# A minibinder against a DUF7793 domain-containing protein

The starting design was an 89-residue minibinder with three helices, sitting mainly with its second and third against a DUF7793 domain-containing protein from Bacteroidota. All structures and effects on binding here were computed, not measured, and may be mistaken.

Target sequence (possibly one domain of the protein): MQSYFENDFTQYMLVDNIVHIIYKKGVIIDLQASKRIVRDRLMFQEERAYPILCDIRQLRRVDKAARDYLALEGSLLVKALAFIIEPPVTDVMTRFYLMTNHPDIPTASFREISKALAFLSRFLSLGLGTILF

Starting binder: DEERDEIIEEREEEYVEQFKELAGSGENEPFADLSEDQIKDLARFFFDDFIEEVPDDIDDEEYQERLRRSLYIVLALVAIILLLAAASR

Modelled complex:
């Protein structure tokens, strides 16, 4: 399994069974970009579900169509989602996104990566954890 | 078409400039630490939601009323979020 991949918009890394997605500096995400990001994520995950750490601190803009696509189609094979944000801009964008899109998966935002990883670690054994208990 | 795209571009510029002016007015402490570029990025983010709700056949007076209402609501929301973020530091 490849532990690293990137496209024009994002970098993907697998670290300790958590998929890290890092948005590149200054990217502007439209509908086509969001479709590419999801497609490349699914290929990177090789049909396995993971918790996702999504670092959007350097993201510049994500338009309405892209946000709608990510809310609806972007959760496939995602056990839980943690956004890494930097106040003020990405904090506001993320809070508004979560208020308006009601994700079906456990989702939260964090300023500190360590707190995001602690949150995501609770979901590493989702599905299998039910069986073991 | 090109004419529709020009209207949307003009409306975006108007939204961004009014958002920026309101965010920088008076004693707007929650916005005080934001750069002009950060304020513009926020304005563009919310414009994308606002413009989707505007009917194609809206008259100018109704458009201006919706614009002012959107700016008031969004600026209040952003200010609250910024204050909560500062309080949590």

The binder's L42, F45 and F46 on helix 2, with L77, V78, I81 and L82 on helix 3, covered a hydrophobic patch formed by the target's V89, V92, M93 and F96. Beside it, binder E12 and D48 made salt bridges with target R61, and binder D49 with target R67. Each mutant was compared with the baseline, the best design up to that point.

## Helix 2 and the C-terminus

Swapping D to I at position 41 gave a mutant that ranked higher and became the baseline. The aspartate on helix 2 had only grazed the target's R60, V89 and M93, whereas isoleucine rested against V89. A nonpolar side chain probably suited the edge of the hydrophobic patch better than a carboxylate, which is costly to shield from water.

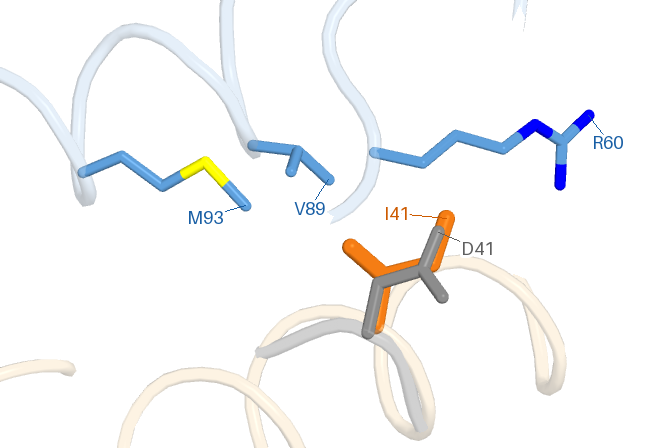
D to I at position 41, with the old side chain in gray, the new in orange, and target R60, V89 and M93 in blue. Here and below, any dashes link polar atoms that lie close in one sampled model; a bond that most other predictions lack is treated as absent in the text.

E to S at position 53, together with R to Q at position 89, left the ranking about the same and was not kept. Neither residue at 53, on helix 2, held a target contact. At the C-terminus, glutamine removed a positive charge from beside target R111 but only brushed that residue.

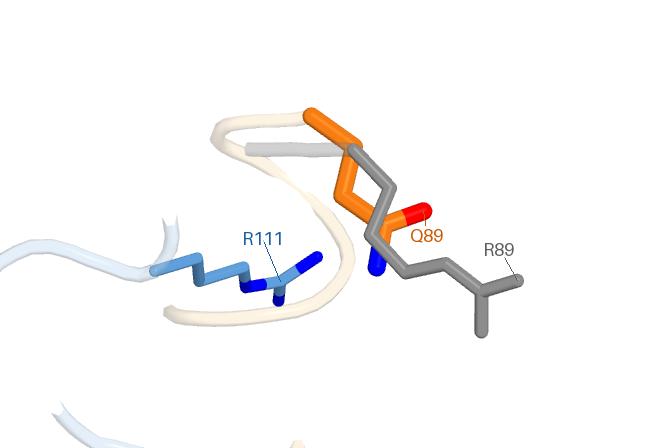
R to Q at position 89, beside target R111.

A mutant pairing E to G at position 52 with R to Q at position 89 ranked about level, so the baseline stood. Glycine gave up the helix 2 glutamate's packing against target K64, but also removed a negative charge near target D68, and the two effects may have offset each other. Binder Q89 again hardly reached target R111.

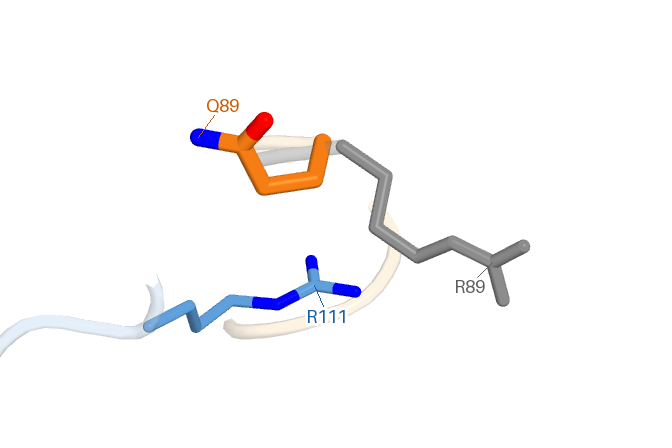
Target R111 and the R to Q swap at position 89.

## Helices 1 and 3 and the C-terminus

A to L at position 87 made no real difference to the ranking and was dropped. Neither side chain engaged the target from this spot late in helix 3.

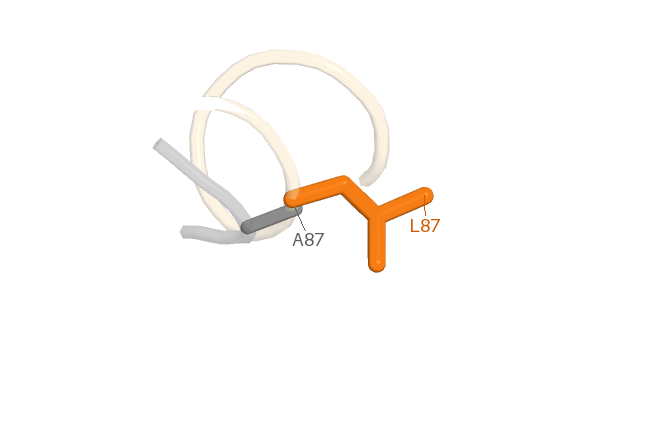
A to L at position 87, with no target residue close enough to draw.

With V to A at position 74, the mutant ranked alongside the baseline, which stayed. This helix 3 position had no lasting target contact before or after it was trimmed.

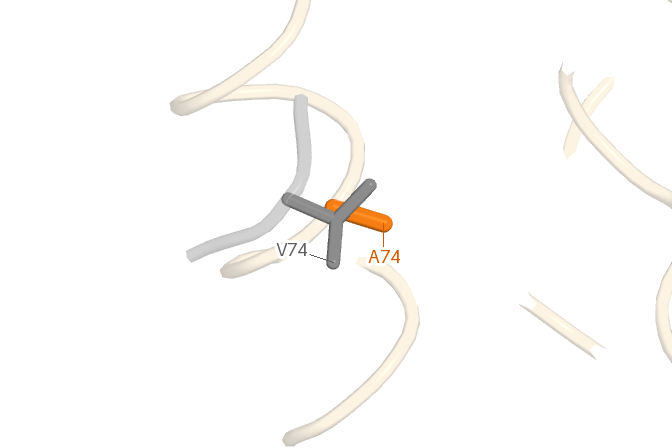
V to A at position 74, with no target residue in range.

G to K at position 24 left the rank essentially unchanged and was not adopted. Neither residue reached the target from helix 1. Elsewhere, binder L82 gained a contact with target P88, to no evident benefit.

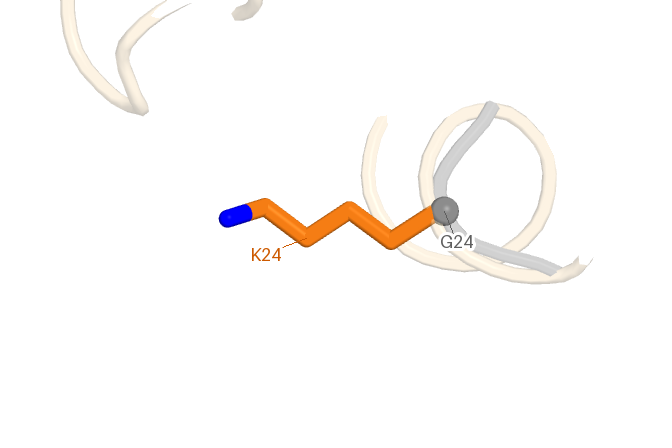
G to K at position 24, with no target residue nearby.

On its own, R to Q at position 89 ranked about the same and was set aside. Glutamine traded the like-charge pairing with target R111 for a glancing touch, suggesting that repulsion at the chain end had cost little.

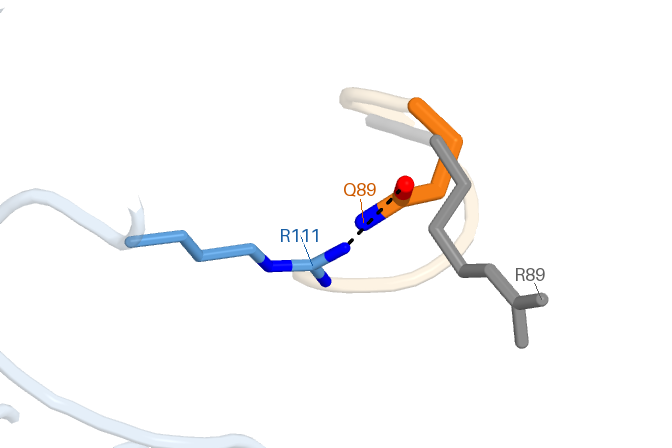
R to Q at position 89, shown with target R111.

The swap of L to I at position 77 ranked neither clearly higher nor lower, and leucine stayed. In this baseline, the helix 3 leucine only skimmed target M99, and isoleucine met target F96 just as lightly.

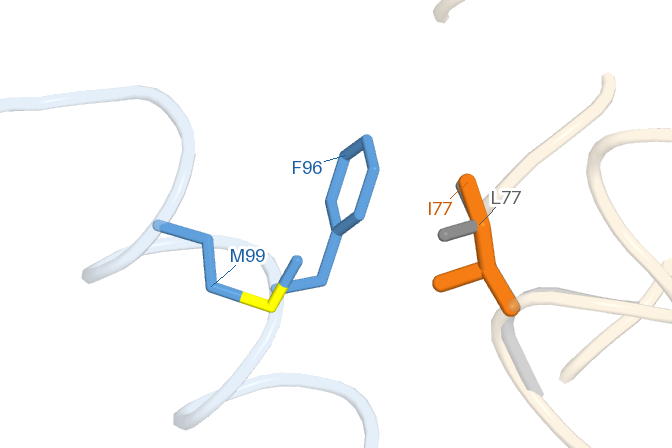
L to I at position 77, near target F96 and M99.

E to K at position 10 and Y to F at position 15, made together, ranked higher, and both were carried forward. Neither helix 1 position had a steady target contact before or after. Binder E12 and D48 lost their salt bridges to target R61, and binder E52 lost its packing against target K64, so the contacts did not explain the gain. An effect on the binder's own fold was possible, but neither swap was tested alone.

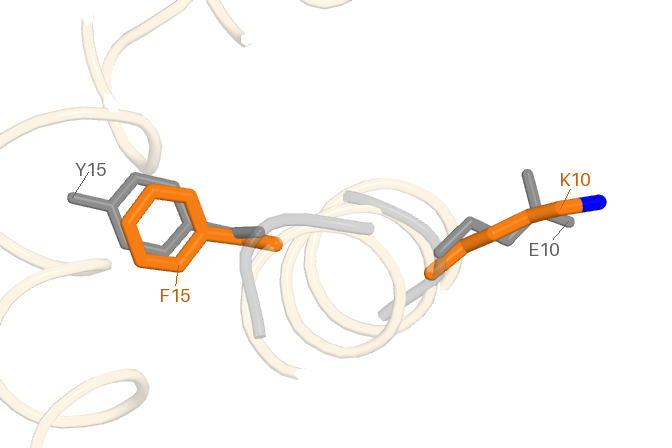
E to K at position 10 and Y to F at position 15, with no target residue close enough to show.

On this new baseline, R to Q at position 89 again ranked about level and was left out. This time glutamine lay against target R111 and hydrogen-bonded to it. Such a bond at a chain end may be worth little, since it competes with water.

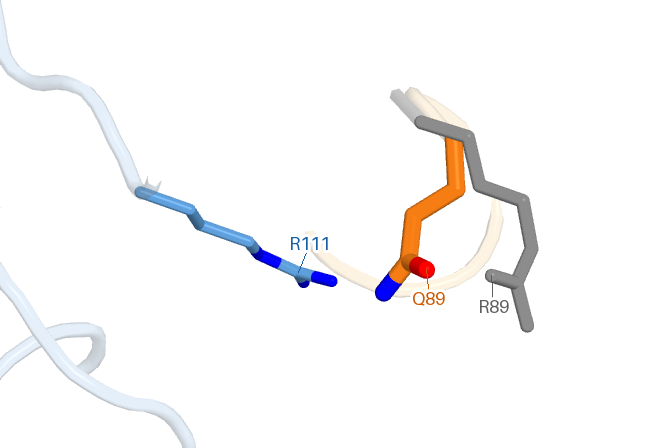
The R to Q swap at position 89, next to target R111.

Changing S to E at position 88 kept the ranking roughly where it was, and serine remained. Its hydrogen bond from the end of helix 3 to target R95 became a salt bridge in the mutant, so either polar partner seemed to serve that arginine.

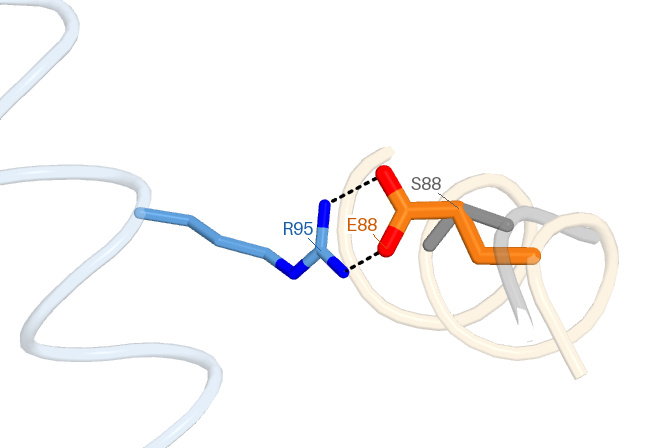
S to E at position 88, with target R95.

## Helices 2 and 3 around the hydrophobic patch

The mutant with L to F at position 77 ranked much like the baseline and did not replace it. Leucine had leaned on target F96, and the larger ring also reached target R95 and M99. Binder E52 gained contact with target K64, and binder V78 with target V92. However, binder I81 lost target F96 and M99, and binder L82 lost target V92. The ring apparently redistributed packing more than it added any.

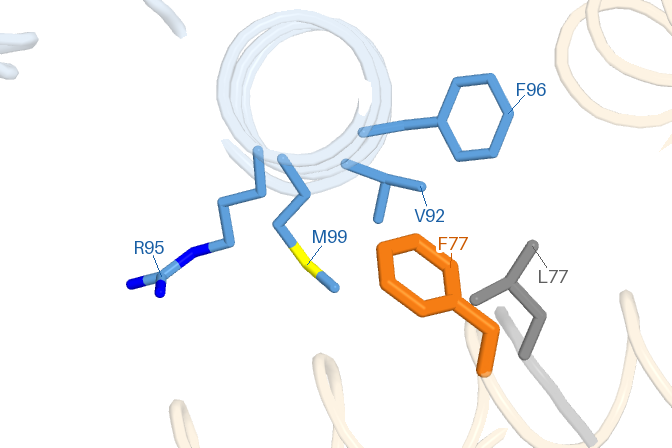
L to F at position 77, among target V92, R95, F96 and M99.

F to V at position 46 ranked far lower and was discarded. From helix 2, phenylalanine had spanned the target's V92 and F96, while valine reached only F96. The smaller side chain probably left a gap in the hydrophobic center, for which a regained contact between binder E52 and target K64 did not compensate.

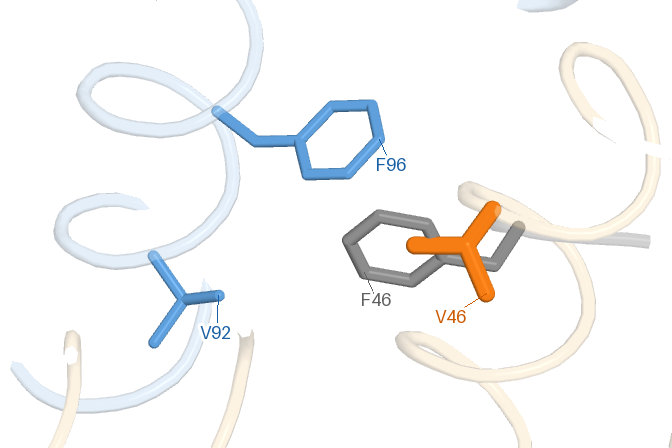
F to V at position 46, facing target V92 and F96.

With Y to P at position 72, the design ranked higher and became the baseline. Neither residue had a steady hold on the target, but binder E52 now lay against target K64 and formed a salt bridge with it, while also nearing the like-charged target D68. Proline tends to bend or break helices, so it may have adjusted helix 3 and the binder's seating, though that link was uncertain.

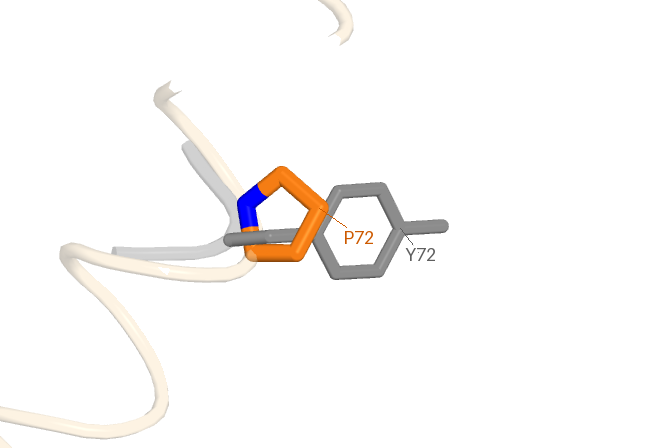
Y to P at position 72, with no target residue near enough to appear.

Combining F to M at position 45 with I to A at position 81 sent the ranking far lower, and neither swap was kept. Binder F45 on helix 2 had contacted target V62, R67, M93 and F96, and binder I81 on helix 3 had covered target V92, R95, F96 and M99. The mutant could not be placed reliably on the target. Losing hydrophobic bulk from both helices was a likely cause, but each swap's share was unknown.

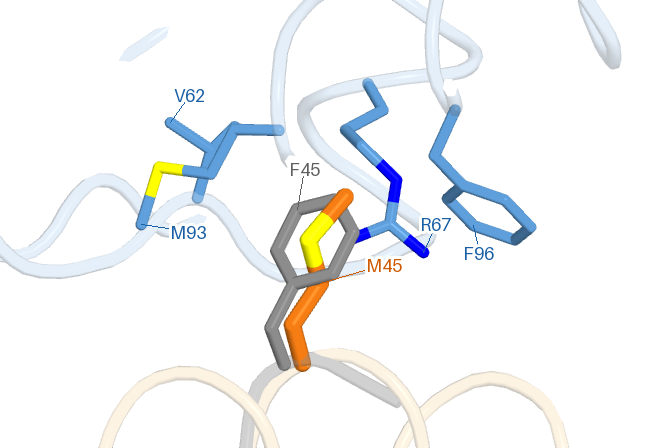
F to M at position 45, with target V62, R67, M93 and F96.

## The polar rim and the center of the patch

R to Y at position 44 ranked lower, leaving the baseline in place. The helix 2 arginine had scarcely met target R61, whereas tyrosine settled against it. Binder I41 also gained contact with target V89, but binder E52 lost its salt bridge to target K64, which may have outweighed the added packing.

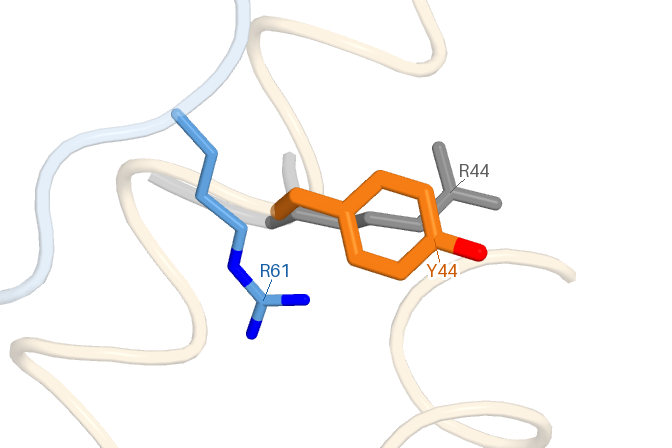
R to Y at position 44, beside target R61.

F to I at position 46 ranked far lower and was rejected. Like valine, isoleucine kept target F96 but lost target V92, while binder R89 gained contact with target R111. Hydrophobicity alone seemed insufficient at this helix 2 position without the ring's reach.

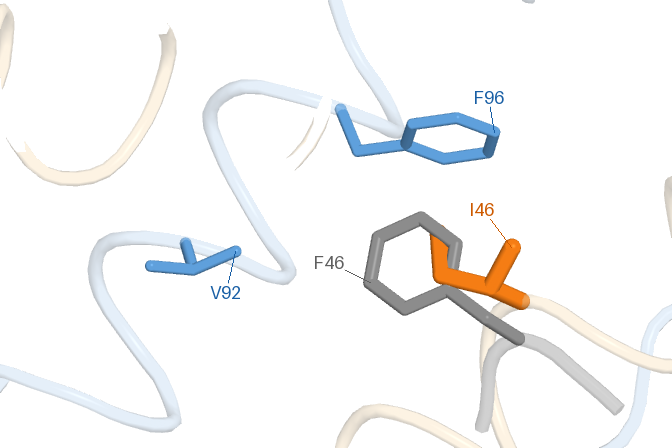
F to I at position 46, with target V92 and F96.

The mutant carrying S to W at position 88 ranked lower and was not retained. Serine had hydrogen-bonded from helix 3 to target R95, which tryptophan only grazed. Since glutamate had been tolerated here, the position appeared to prefer a side chain able to accept a hydrogen bond from that arginine.

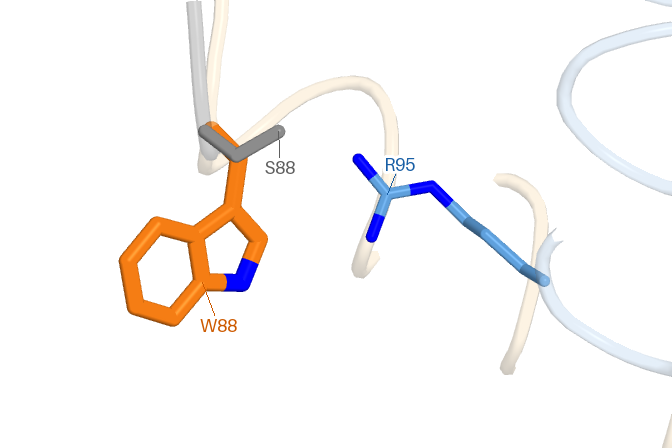
S to W at position 88, with target R95.

## The whole interface

The best design carried K10, F15, I41 and P72. It ranked far higher than the start, with a confidently predicted interface.

Final binder: DEERDEIIEKREEEFVEQFKELAGSGENEPFADLSEDQIKILARFFFDDFIEEVPDDIDDEEYQERLRRSLPIVLALVAIILLLAAASR

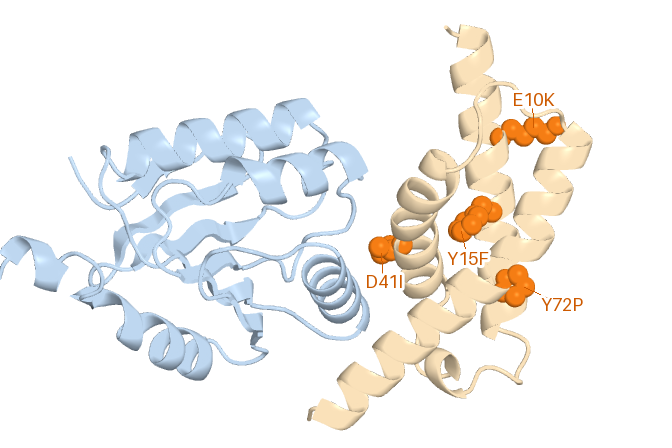
The final complex, with the target pale blue, the binder pale orange and side chains differing from the start as orange spheres.

The predictions favored large hydrophobic side chains over the target's V92, M93 and F96. Binder F46 was the clearest case, with F45 and I81 implicated as a pair, and nonpolar I41 was preferred to aspartate at the patch's edge. Around the rim, the favored design offered polar partners to basic residues: binder D49 to target R67, binder E52 to target K64, and binder S88 to target R95. The predictions argued against shrinking the central side chains or placing aromatics at binder positions 44 and 88, where tyrosine and tryptophan respectively ranked lower.